Biochemist: The target is a hydrogenase expression/formation protein from Mesorhizobium, with this sequence: MPSYLVRVLREQMRLPIVDEASIDTFLAPAADKAEHAILFFTGDPALRPEADDVAVVLPELLRAFPGRVRGAIVLRAAEDKLKPRFNVVVMPSLVVTRGAQPLGVIGKIRDWSEYMEKIGNWLSADAPVMAASGGSKVEITHAGNQIAR

The starting minibinder is: MNFVLDRPRVRIIARIDKDEETGGYELIAILFLDKGLNPEEVRRSLFEQLGTEVRSYEKRKLRIVKYFPESVSPEEIVRLVSEPVEEVIEELQ

Predicted complex (target, then binder):
């Protein structure tokens, strides 16, 4: 069941929901669309209540960069398949992209100044693209990682 | 309805939504506190003034969820939340 605040993002902010089939169309360049995007990986709200807090903050993040970023919500069922492509390790996360290329990830909820600094830096014309993670590793055994259920 | 309060010591980003079951309103607010404030002192004072749970979490953030009856307008809700926050922040410096 989608959380109340994720529903509000979809209905009132009209943010699209993307999955593995639609995400490249969403990210594709277009003359009348911002080059950059913010992708919202929510996680399970029952397990990660901070997802609702990020949902409250996300509209203001988009307004802070008017005309420069588009927002989308990643479909819950698609998150596991899309995480490796966008270097998402923890939930909730916001991913900032240039076209289809990830520029950075902000996990959990952060201070406002951290959002402004990181997103502002990533929107610069010379921001480096993140290296993809080494693909999906099937390893519970690489003990440095927390696994969200 | 969204509202934002941006002051030197605190930023509030909030939503006020109609609760279809009760006809009243639910407020959810995230407060971003300045480094000079003690988050636990702010949390306690706001709990006392607002009569609702105030949750703190890392990096000096507070979360408030409060329900208001249908008779309280969204504009009044903004004042009922923002004024106690400003008062607490001013007192605790």

Where do they meet?

Structural biologist: The binder lays its strands across the target's helices and a loop. Binder I13, I28 and I30 cover target V56, while R11, I13 and F32 contact target W112. Around them, binder R63 and K61 form salt bridges with target D53 and D111. Every structure and binding outcome here is a prediction, with no measured affinity behind it.

Biochemist: How does the binder double mutation R11Y+F32Y change affinity for the target?

Structural biologist: It probably lowers it. R11 originally rests on target W112, and F32 on V57, D111 and W112. The mutant has no reliable pose, so I cannot say how the tyrosines sit or which is responsible.

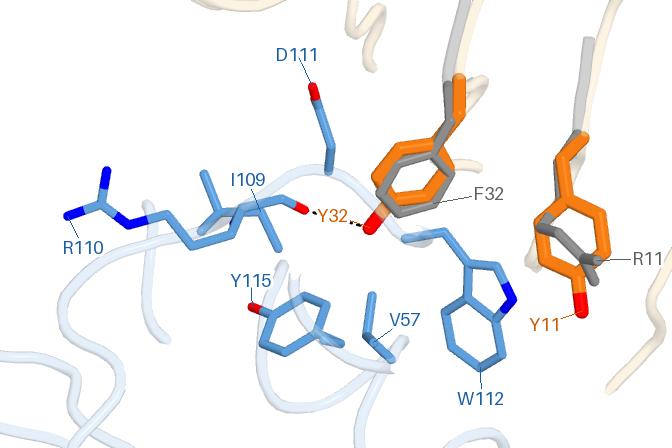
Binder R11Y+F32Y near target V57, D111 and W112, with old side chains in gray, new ones in orange and target residues in blue. In every panel, a dashed line is a polar contact in that particular model; the text goes by what most predictions agree on, which may be fewer bonds.

Biochemist: Suppose R11N alone is introduced. What happens to binding?

Structural biologist: It probably weakens, and again the placement is uncertain. Arginine's long side chain can lie along the ring of target W112, and asparagine may be too short to replace it. The starting sequence remains the working design.

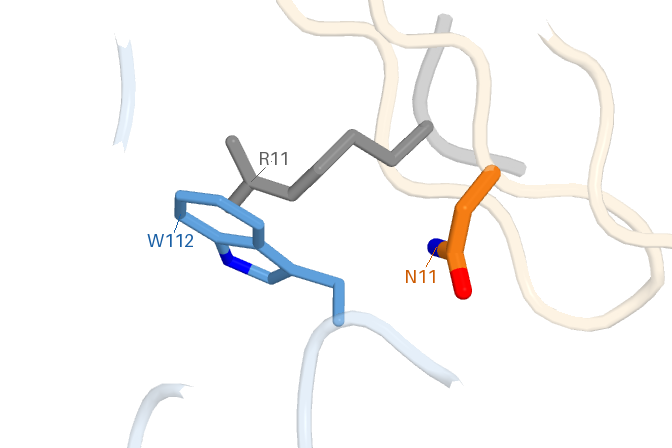
Binder R11N beside target W112.

Biochemist: True or false: N2F+R11K binds less tightly than the working design.

Structural biologist: False; it is predicted to bind more tightly and becomes the working design. N2 only grazes target R63, whereas F2 settles against target Q12, V56 and P59, plausibly burying more nonpolar surface. K11 keeps the W112 contact and adds a salt bridge to target E60. Elsewhere, binder M1 gains a backbone hydrogen bond to Q12, I30 reaches V57, and K59 loses both a salt bridge to target E114 and a like-charge approach to R110. The credit cannot be split between the mutations.

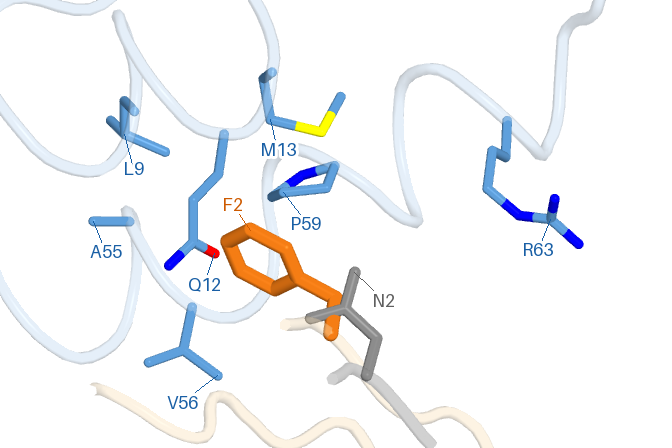
The binder's N2F mutation near target Q12, M13, V56 and P59.

Biochemist: Should D17N be considered a gain-of-binding mutant?

Structural biologist: No, predicted binding is neutral, so D17 stays. The aspartate lies against target Y4 and V8. Asparagine keeps Y4 and trades V8 for a hydrogen bond to target R7, suggesting that the negative charge is dispensable.

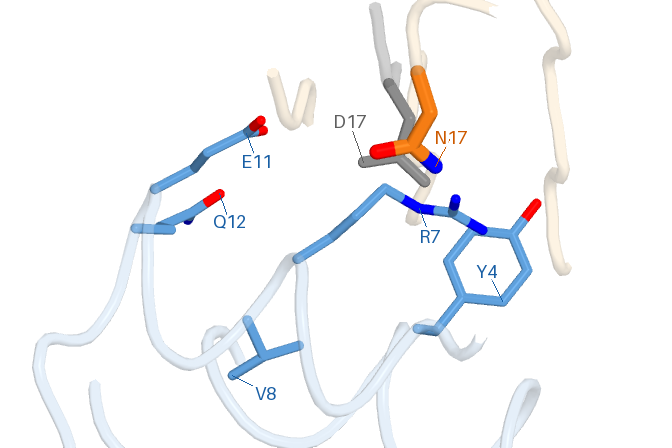
Binder D17N near target Y4, R7 and V8.

Biochemist: How does F32V change affinity?

Structural biologist: It probably lowers it sharply, and no dependable pose emerges. The phenylalanine ring spans target V57, D111 and W112. Valine is also hydrophobic but much smaller, so I infer that size and shape matter here.

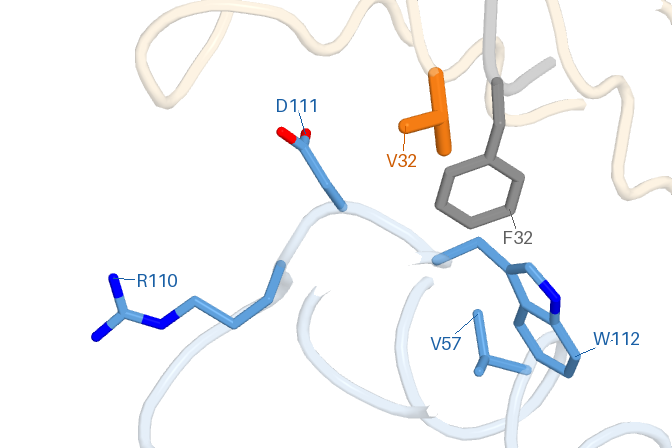
Binder F32V near target V57, D111 and W112.

Biochemist: Suppose we introduce V4N. What happens?

Structural biologist: Binding probably weakens. Both residues rest against target E60, but the mutant loses the binder's M1 hydrogen bond to Q12 and its I30 contact with V57. Valine suits a beta strand better than asparagine does, so it may help hold the first strand in position.

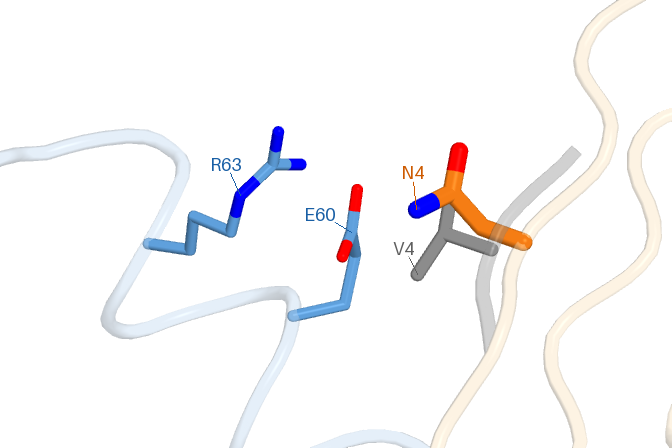
Binder V4N beside target E60 and R63.

Biochemist: True or false: M1A binds less tightly than the working design.

Structural biologist: False; predicted binding is roughly equal, and M1 stays. Its backbone hydrogen bond to target Q12 gives way to a glancing contact, while binder I28 picks up target Y4. Neither the methionine nor that bond seems essential.

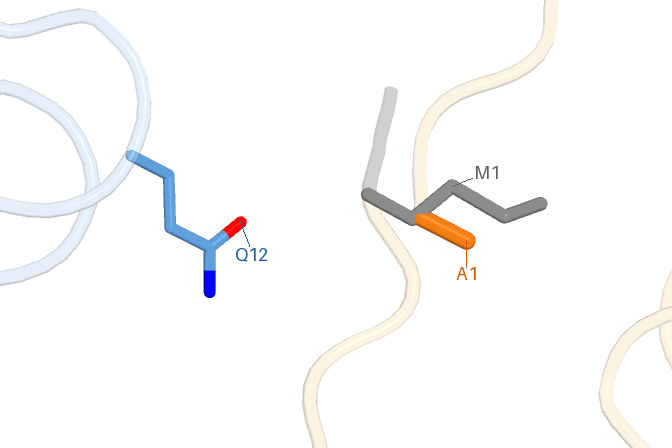
Binder M1A beside target Q12.

Biochemist: Is F2L+F32N a gain-of-binding mutant?

Structural biologist: No, it is predicted to lose a great deal of binding. It removes the rings from two patches of the target: F2 from Q12, V56 and P59, and F32 from V57, D111 and W112. The new contacts cannot be placed with confidence, and this pair does not separate the two effects.

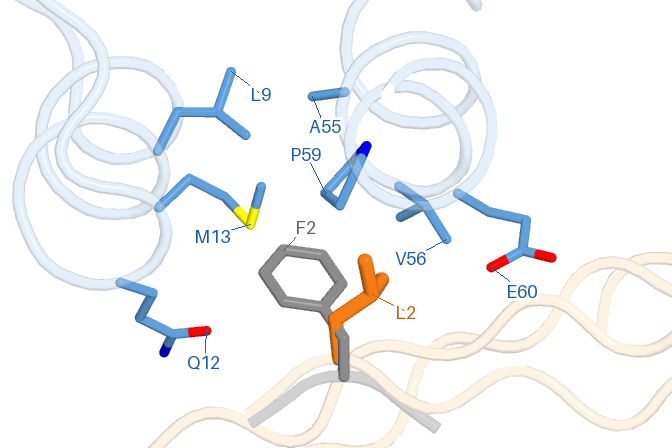
The binder's F2L mutation, laid onto the earlier design's pose, near target Q12, V56 and P59.

Biochemist: What does D17E do to affinity?

Structural biologist: It probably leaves it unchanged, so we keep D17. Glutamate touches target Y4 and V8 just as aspartate does. Taken with D17N, this suggests some freedom in both length and charge.

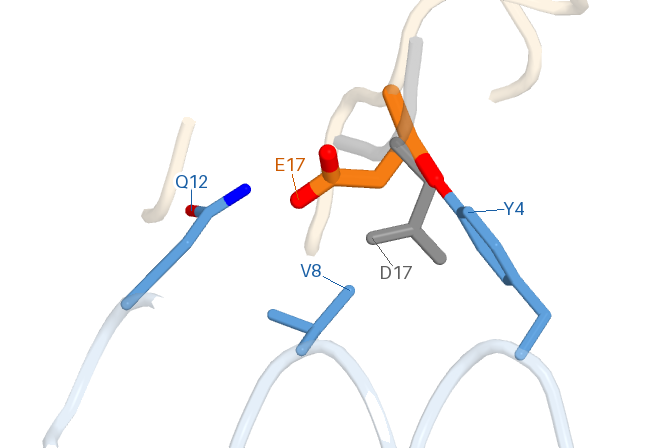
Binder D17E near target Y4, V8 and Q12.

Biochemist: Suppose V4P is introduced. What happens to binding?

Structural biologist: It probably weakens greatly. V4 sits against target E60, but the proline mutant has no trustworthy pose. Proline lacks a backbone NH and can disrupt strand pairing, which fits the idea from V4N that this position needs a good strand former.

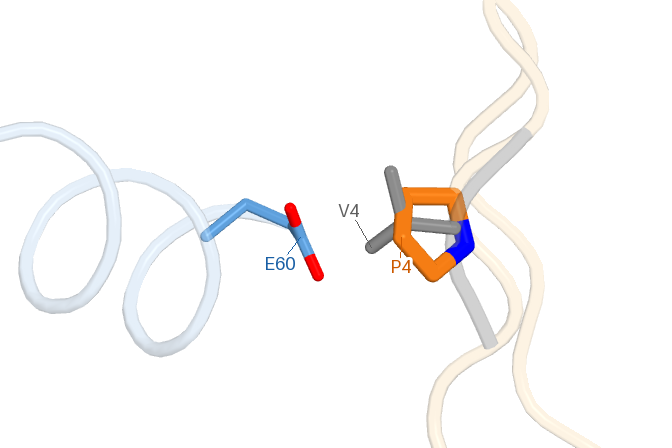
Binder V4P beside target E60.

Biochemist: True or false: I64V binds less tightly than the working design.

Structural biologist: False; binding is expected to be about the same, and I64 stays. Neither residue makes steady contact with the target, and both are beta-branched and suit a strand.

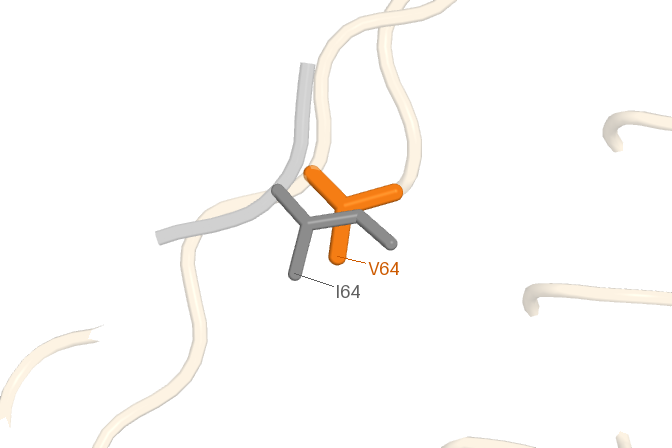
Binder I64V, with no target residue close enough to draw.

Biochemist: Does F32N on its own count as a gain of binding?

Structural biologist: No, the predicted loss is large, with no well-defined pose. A small polar amide presumably cannot replace the ring against target V57 and W112. This mutation is enough to account for the F2L+F32N result, leaving the effect of F2L unknown.

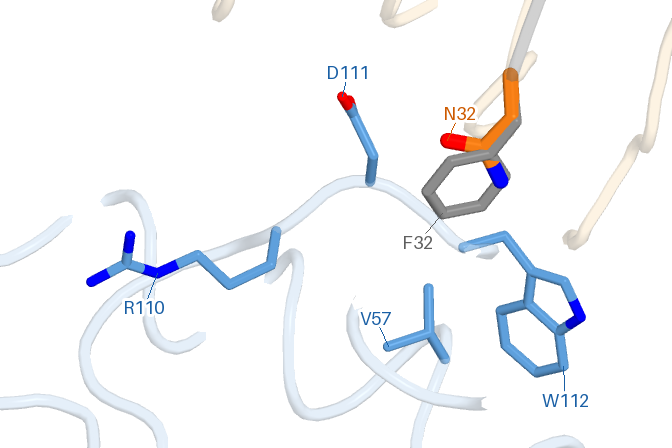
Binder F32N, laid onto the earlier design's pose, near target V57, D111 and W112.

Biochemist: How does I28L change affinity?

Structural biologist: It probably raises it, and the mutant becomes the working design. I28 contacts target V56, while leucine, branching farther from the backbone, reaches D52 as well. Binder K61 also gains packing against target D111. There are losses too: the binder's M1 bond to Q12, I30 contact with V56 and R60 salt bridge to D111. A better-fitting shape may outweigh them.

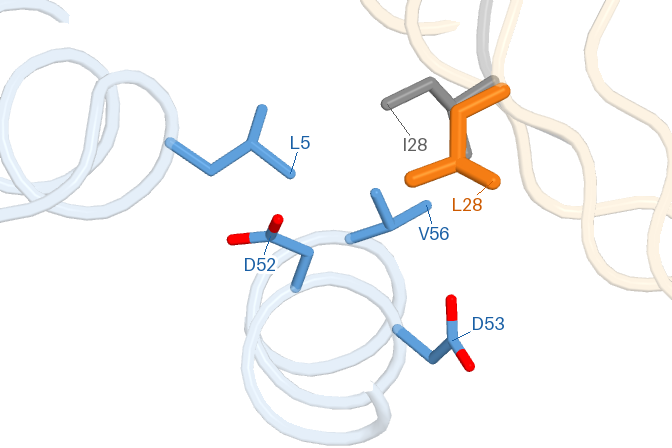
Binder I28L near target L5, D52, D53 and V56.

Biochemist: Suppose we add K18P. What happens?

Structural biologist: Binding likely improves, and the working design takes it on. K18 has no lasting target contact, and P18 only brushes target Y4, so contacts hardly explain the gain. Proline might stiffen the backbone next to D17, but that is conjecture.

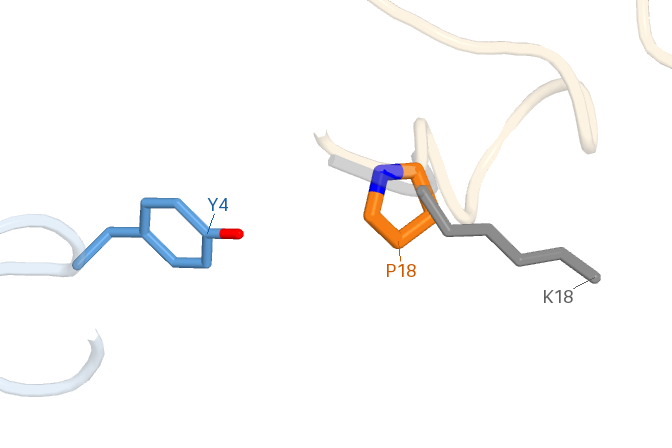
Binder K18P near target Y4.

Biochemist: True or false: E58P binds less tightly than the working design.

Structural biologist: False; it is predicted to bind more tightly and is carried forward. Both residues merely graze target D111, so the contacts offer no explanation. Proline could steady this binder loop, or removing a negative charge near D111 could help.

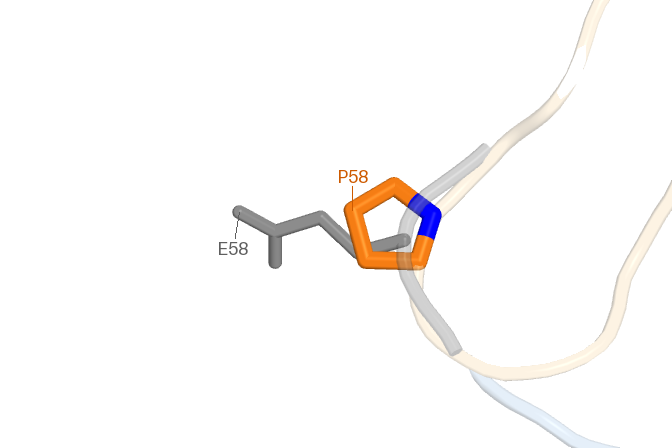
Binder E58P, with the old binder laid onto the new pose and no target residue close enough to draw.

Biochemist: Should R9G be considered a gain-of-binding mutant?

Structural biologist: No, it is predicted to be neutral, and R9 stays. This loop position makes no consistent target contact as either arginine or glycine.

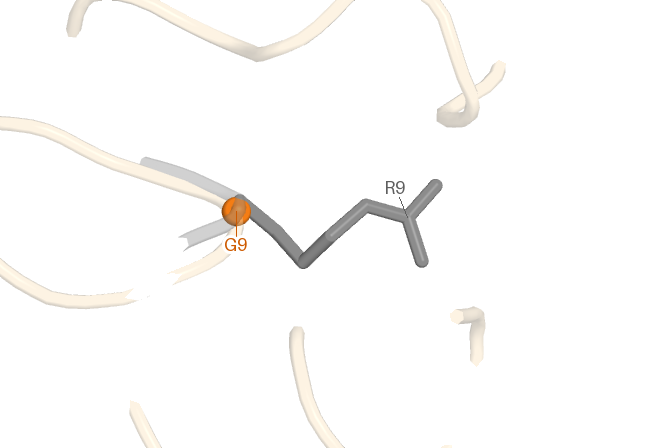
Binder R9G, with no target residue close enough to draw.

Biochemist: Which design comes out best overall?

Structural biologist: The one carrying N2F+R11K+K18P+I28L+E58P. It is predicted to bind far better than the start, with a confidently modelled interface.

Its sequence is: MFFVLDRPRVKIIARIDPDEETGGYELLAILFLDKGLNPEEVRRSLFEQLGTEVRSYPKRKLRIVKYFPESVSPEEIVRLVSEPVEEVIEELQ

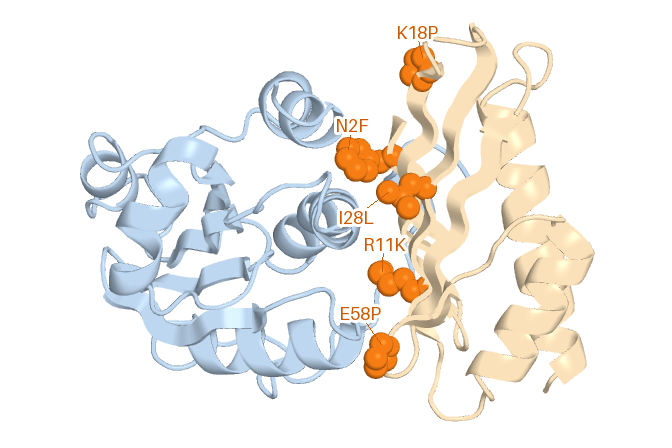
The whole final complex, with the target in pale blue, the binder in pale orange and side chains that differ from the start as orange spheres.

Biochemist: So what does this target want from a binder?

Structural biologist: The predictions favor close nonpolar packing over target V56, V57 and W112. That means phenylalanine at binder position 32 and leucine at 28, supported by I13 and I30, which were not varied. They also favor the pairing of F2, finally against target V8, M13, V56 and P59, with K11, which lies along W112 and bridges to E60. Position 4 does best with strand-forming valine among the residues tried.

Around that core, the model shows polar partners whose individual worth is untested: binder R15 for target Q12, Y57 and R63 for D53, and K61 and the R60 backbone for D111. Proline is favored at binder positions 18 and 58, on the fringe of the site, while 1, 9, 17 and 64 tolerate the substitutions tried. The predictions argue against shrinking F32, putting asparagine or proline at 4, putting asparagine at 11, or placing tyrosines at 11 and 32 together.